Biochemist: The target is a DUF4384 domain-containing protein from Bacteroidales: MSFTTVNADDDVKVVISTSKSTNYVLYPAITGVFLKLDTRDGTIQAIVPSNPKKNRVLNAEPLALDKKPGRFEMYPTDSSWVWVLFDSETGNLWNVNWNAKSIVLSKIPVTEAAY

The starting nanobody is: QLQLVESGGGLVQPGGSLRLSCEASGFTFSDNANYWYRQAPGKQRELVAFIFPDWWIEYADSVKGRFTISRDNAKNTVYLQMNSLRPEDTAIYYCVTVRMRGLIETTYWGKGTPVTVSS

The two are predicted to dock like this:
């Protein structure tokens, strides 16, 4: 709809992303490796396009039952190996260590500050 | 300043062994992917081995079974054990590390350590 270019003397382009309707998002992790998130349930795979035998399921168990597109998001950190998985419906957070052998996903506890 | 320092190169007879070391200063290897590259005179630089510490170790076909990459996090050091050396292994060997911070990828190269395999 609204990304149509104006043809007059000004070439202004507006790109509107409908990210909340997106079932999957592909994040660059490091050269040669991507993280594929199912935004509906929080499941994640590491994808190695040049060597698909190295593709790796990081989280196979769905974290949500309602399968709402755009519910889960991921954010990089200052570590090459760790991302934060965010559930926008509950506020829950997990560390995702895509290089780890055994404990890939660990829930980040919410510490309630007493004041 | 981030620096990588290779050591352990030298002159060795065919069939011999060398162990290269790469020590990092200014950062820790545990957060980085580590690579060894080599460049022989008049040739292009080539990948020898890399390590994603807990997941993925890979070798060039020409060195499989003879070379082993490893890492010692306590010493902040990456190693390349080179066995059954051949004259075609003669090259300058470079330690390389790659770090992601957010979406920014940075690559650091060591100064290189020469290896000569001479009959």
């Amino acid at each position: 709809m609204s990304f149509t270019t104006v043809n007059a003397d000004d070439d202004v382009k507006v790109v509107i992303s409908t990210s909340k309707s997106t079932n999957y998002v592909l994040y660059p992790a490091i050269t040669g490796v991507f993280l594929k998130l199912d935004t509906r349930d929080g499941t994640i795979q590491a994808i190695v396009p040049s060597n698909p035998k190295k593709n790796r399921v990081l989280n196979a168990e769905p974290l949500a039952l309602d399968k709402k597109p755009g519910r889960f998001e991921m954010y990089p950190t200052d570590s090459s190996w760790v991302w934060v998985l965010f559930d926008s419906e509950t506020g829950n957070l997990w560390n995702v260590n895509w290089n780890a052998k055994s404990i890939v996903l660990s829930k980040i506890p919410v510490t309630e500050a007493a004041y | 300043q981030l620096q990588l320092v290779e050591s352990g190169g030298g002159l060795v007879q065919p069939g011999g062994s060398l162990r290269l070391s790469c020590e990092a200063s200014g950062f820790t290897f545990s957060d980085n992917a580590n690579y060894w590259y080599r460049q022989a005179p008049g040739k292009q630089r080539e990948l020898v081995a890399f390590i994603f510490p807990d997941w993925w170790i890979e070798y060039a076909d020409s060195v499989k079974g003879r070379f082993t990459i490893s890492r010692d996090n306590a010493k902040n050091t990456v190693y390349l054990q080179m066995n059954s050396l051949r004259p075609e292994d003669t090259a300058i060997y470079y330690c390389v590390t790659v770090r992601m911070r957010g979406l920014i990828e940075t690559t650091y190269w060591g100064k290189g350590t020469p290896v000569t395999v001479s009959s």

Structural biologist: All the structures and effects we discuss come from computation, not from experiment.

Biochemist: Numbering straight along each chain, does the binder substitution G102I impair binding to the target?

Structural biologist: Yes, predicted binding is impaired. Gly102, in the binder's CDR3, makes a main-chain hydrogen bond with the backbone of target Thr77. The variant cannot be placed reliably, but a branched side chain may crowd the loop or restrict the shape that bond needs.

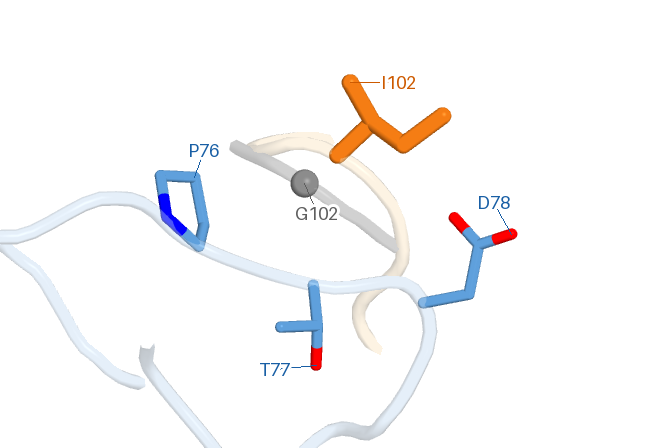
G102I overlaid on the earlier pose near target Pro76, Thr77 and Asp78, with the old side chain gray, the new one orange and target residues blue. In every panel, a dashed line is a polar contact in that particular model; only those that persist from model to model count as bonds in the text.

Biochemist: How does W56Q with R101Y change affinity?

Structural biologist: It probably lowers it sharply, and the model finds no convincing pose. Trp56 in CDR2 rests against target Val48 and Lys54, whereas Arg101 in CDR3 only grazes target Thr77 and Asp78. Polar glutamine may cover the valine poorly, though either substitution could be responsible.

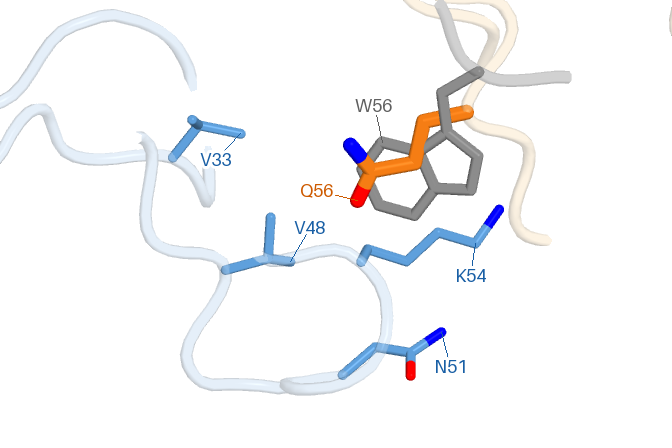
W56Q with target Val33, Val48, Asn51 and Lys54.

Biochemist: Would E58W with R101Y make a stronger or a weaker candidate?

Structural biologist: Much weaker, by prediction. Glu58 in CDR2 just brushes target Lys54, and binder Arg101 is also peripheral, so the old contacts don't explain the drop, and the new ones are uncertain. R101Y is shared with the previous step, which makes it suspect without isolating it.

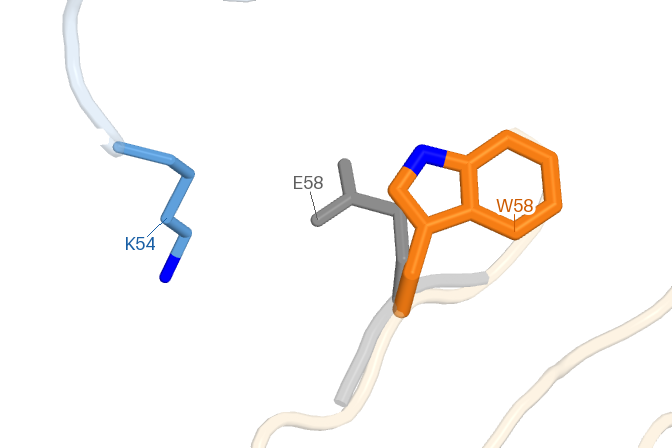
E58W overlaid on the earlier pose beside target Lys54.

Biochemist: Does D31N with R101T impair binding?

Structural biologist: Yes, binding is expected to suffer. Asp31 in CDR1 hydrogen-bonds to target Ser80 through its backbone, which asparagine could in principle do too. Each substitution removes a charge near the interface, but without a dependable pose the cause stays open.

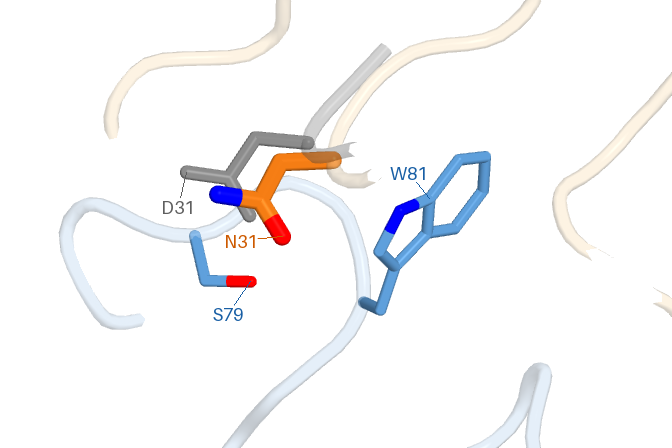
D31N overlaid on the earlier pose near target Ser79 and Trp81.

Biochemist: What do D54T and E105T together do to affinity?

Structural biologist: They lower predicted affinity and leave the docking uncertain. Asp54 in CDR2 lies against target Asn99, while Glu105 in CDR3 hydrogen-bonds to the side chain and backbone of target Thr31. Threonine may be too short to replace that glutamate, though its effect isn't separated from that of D54T.

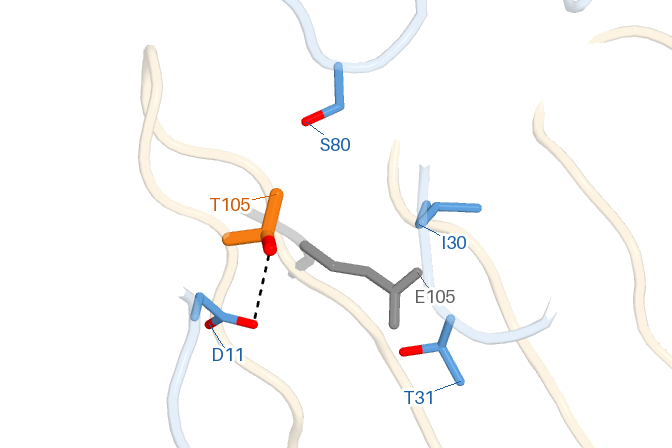
E105T with target Asp11, Ile30, Thr31 and Ser80.

Biochemist: Would a variant with P53Q and W55L be stronger or weaker?

Structural biologist: Far weaker, the prediction suggests. In CDR2, Pro53 leans on target Trp81, and Trp55 spreads across target Val33, Val48, Lys54, Arg56, Trp98 and Asn99. No clear pose emerges for the variant. Leucine plausibly cannot cover what the broad indole does, and losing proline may loosen the loop.

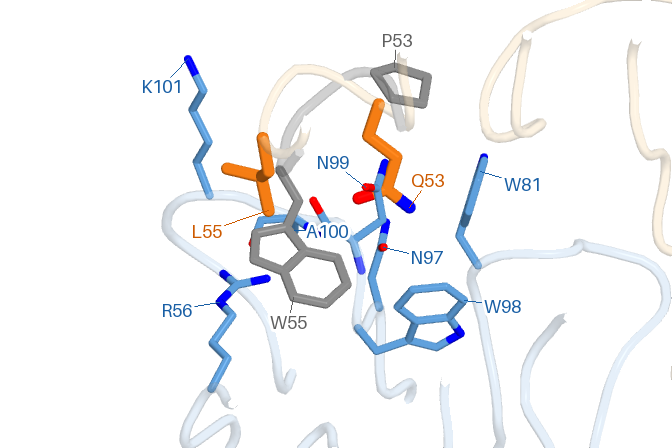
W55L and P53Q overlaid on the earlier pose near target Arg56, Trp81, Trp98 and Asn99.

Biochemist: Does D54G alone impair binding?

Structural biologist: No, it improves predicted binding and becomes the running best. Binder position 54 gives up its packing against target Asn99, and the pose shifts. Binder Ala33 now meets target Trp81, and binder Tyr35 hydrogen-bonds to the backbone of target Thr31. The backbone of binder Asp31 switches from target Ser80 to Trp81, taking over from binder Ser30, and binder Trp55 leaves target Val33. I infer that glycine's small size and flexibility let the surrounding residues settle better.

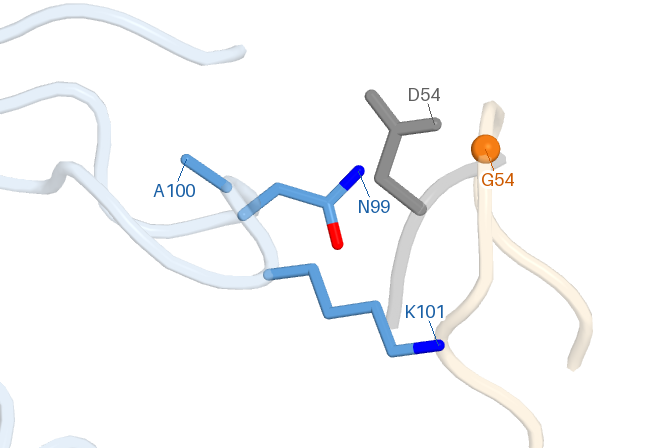
D54G with target Asn99, Ala100 and Lys101.

Biochemist: How does adding I57T change affinity?

Structural biologist: Computed affinity is about unchanged, so it isn't kept. Neither residue at this CDR2 position keeps a consistent contact with the target, which may explain the tolerance. Binder Glu105 gains packing against target Thr31, with no evident benefit.

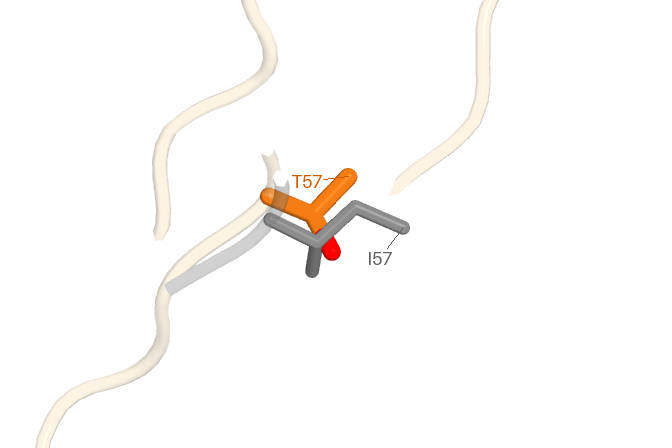
I57T, with no target residue near enough to be drawn.

Biochemist: Would D31E with G102D be a stronger or a weaker candidate?

Structural biologist: Weaker, it seems from the model. Binder Asp31's backbone bond to target Trp81 dwindles to a glancing touch with Glu31, and binder Asp102 lacks glycine's bond with target Thr77. Nearby, binder Met100 comes away from target Ala29 and Ile30. Together with G102I, this suggests that position 102 accommodates side chains poorly, though D31E may contribute.

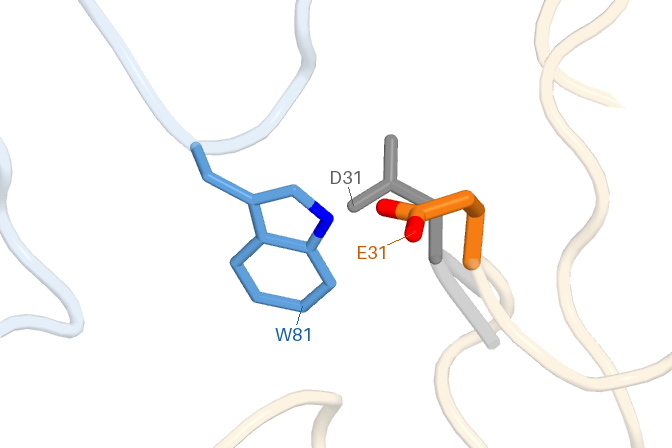
D31E beside target Trp81.

Biochemist: Does D31E with F52N impair binding?

Structural biologist: Yes, severely, according to the prediction, which gives no trustworthy pose. Phe52 in CDR2 sits among target Ile30, Val33, Trp81, Trp98 and Asn99. That largely hydrophobic pocket should suit an aromatic ring better than a small polar amide. Binder Asp31's bond to target Trp81 may also be lost again.

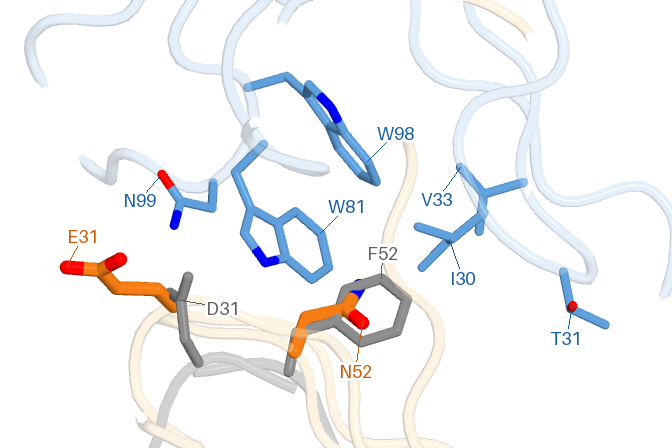
F52N and D31E with target Ile30, Val33, Trp81 and Trp98.

Biochemist: How do W56L and M100R change affinity?

Structural biologist: They are predicted to raise it, and both join the running best. Binder Trp56 touches target Ala46, Val48, Arg56 and Trp98; the smaller leucine keeps Val48 and picks up Lys54. In CDR3, Arg100 retains methionine's hold on target Ser80, but trades packing against target Ala29 and Ile30 for hydrogen bonds to the backbone of target Pro28 and Ala29. Backbone carbonyls are natural partners for arginine's guanidinium group.

Elsewhere, binder Ser30 and Asp31 return to target Trp81 and Ser80 respectively, while binder Pro53 and Trp55 lose hydrogen bonds with target Asn99. This step alone cannot say which substitution helps.

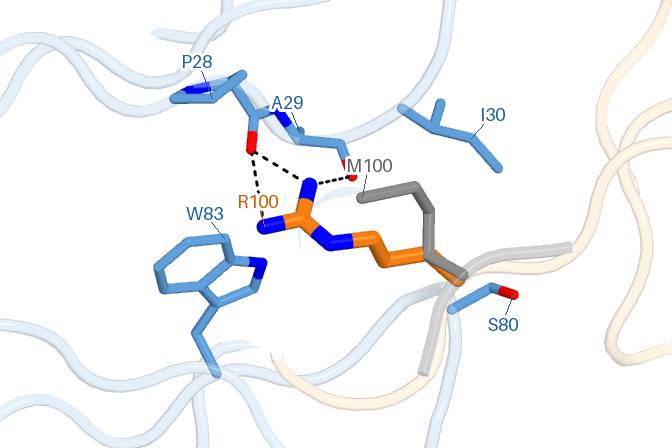
M100R with target Pro28, Ala29, Ile30, Ser80 and Trp83.

Biochemist: Would F52Q with R100L be stronger or weaker?

Structural biologist: Much weaker in the model, with no settled pose. Leucine cannot reproduce binder Arg100's side-chain bonds to target Pro28 and Ala29, and glutamine puts an amide where binder Phe52 fills the hydrophobic pocket. Both polar replacements of Phe52 accompany large losses, so the ring probably matters, although neither is made alone.

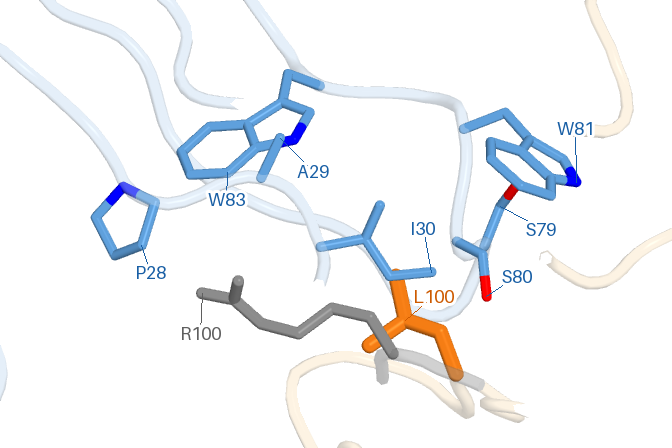
R100L overlaid on the earlier pose near target Pro28, Ala29, Ser80 and Trp83.

Biochemist: Does N32L with E58D impair binding?

Structural biologist: No, modelled binding improves, and both enter the running best. Position 32 in CDR1 only skims target Trp81, before and after. The shorter binder Asp58 keeps glutamate's hydrogen bond to target Asn51 and also lies against target Lys54, whose charge suits an acid. Binder Ala33, Trp55 and Arg100 gain contact with target Ile30, Ala46 and Trp83 respectively, while binder Gly54 loses a backbone bond to target Asn99. The fit may be closer overall, but I can't credit either substitution separately.

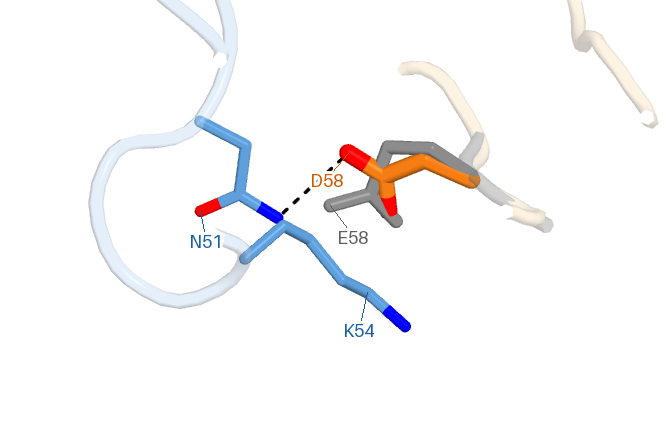
E58D near target Asn51 and Lys54, with the old binder overlaid on the new pose.

Biochemist: How does the reversal R100M change affinity?

Structural biologist: It probably leaves it unchanged, by the computation, so Arg100 stays. Methionine gives up the bonds to target Pro28 and Ala29 and nestles against target Ala29 and Ile30, still holding target Ser80. Among other adjustments, binder Leu103 meets target Pro76 and binder Ala33 leaves target Ile30. Either long side chain seems to serve, which hints that W56L drives the earlier gain, though the background now differs.

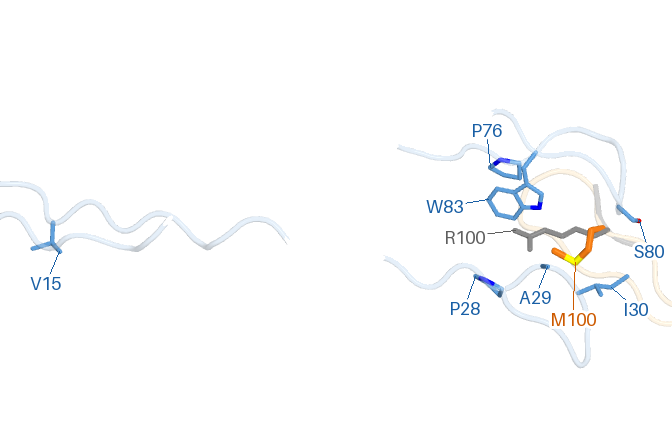
R100M with target Pro28, Ala29, Ile30, Ser80 and Trp83.

Biochemist: Would I104L with Y108K be a stronger or a weaker candidate?

Structural biologist: Neither; it is predicted to be equivalent and isn't carried forward. In CDR3, Ile104 hardly reaches target Val12 and Lys13, whereas leucine sits against target Val14. However, binder Lys108 loses tyrosine's contact with target Asp10 despite the complementary charge, and binder Phe52 parts from target Asn99. The gains and losses may cancel, or all be minor.

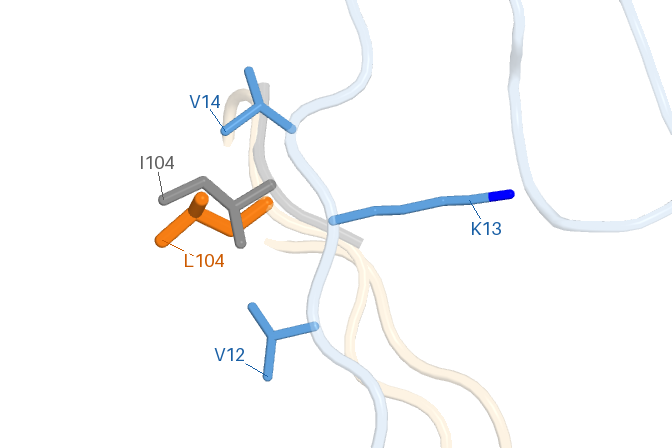
I104L with target Val12, Lys13 and Val14.

Biochemist: Does P53N with R100E impair binding?

Structural biologist: Yes, predicted binding falls steeply, and the pose is unresolved. Asparagine removes the binder's proline ring from beside target Trp81. Glutamate cannot donate binder Arg100's hydrogen bonds to target Pro28 and Ala29, and unlike methionine it would bring negative charge toward their carbonyls. Either change could account for the loss.

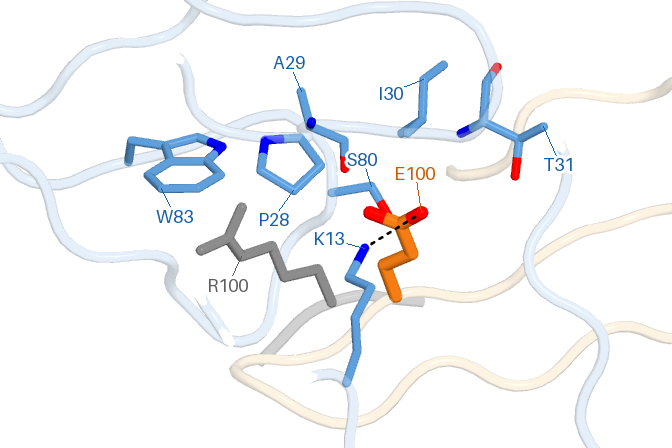
R100E with target Pro28, Ala29, Ile30, Ser80 and Trp83.

Biochemist: Which design comes out best overall?

Structural biologist: The one carrying N32L, D54G, W56L, E58D and M100R, which has a confidently modelled interface and is predicted to bind far better than the start: QLQLVESGGGLVQPGGSLRLSCEASGFTFSDLANYWYRQAPGKQRELVAFIFPGWLIDYADSVKGRFTISRDNAKNTVYLQMNSLRPEDTAIYYCVTVRRRGLIETTYWGKGTPVTVSS

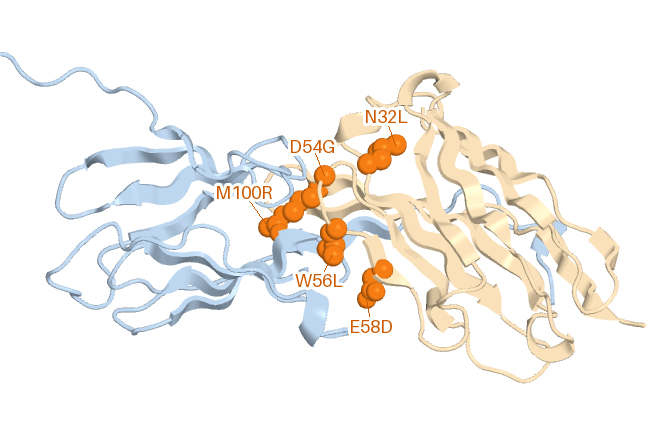
The final complex, with the target pale blue, the binder pale orange and side chains that differ from the start as orange spheres.

Biochemist: What does this target want from a binder?

Structural biologist: The predictions favor a hydrophobic center built on CDR2: aromatic Phe52 in the pocket around target Ile30, Trp81 and Trp98, Pro53 against target Trp81, and broad Trp55 beside target Arg56 and Asn99. Around it, they favor glycine at binder position 54, the only improvement isolated by a single substitution, along with leucine at 56 against target Val48 and a short acid at 58 near target Asn51 and Lys54.

CDR3 holds on largely through its main chain, with Gly102, Leu103, Glu105 and Thr107 pairing with target Thr77, Val15, Lys13 and Asp11 respectively. There the predictions favor arginine or methionine at 100, glycine at 102, and glutamate at 105, which reaches target Thr31 and forms a salt bridge with target Lys13.

They argue against adding a side chain at binder position 102. With less certainty, because the substitutions come in pairs, they also argue against amides at 52, 53 or 56, shrinking Trp55 or Glu105, tryptophan at 58, leucine or glutamate at 100, and replacing Asp31 or Arg101.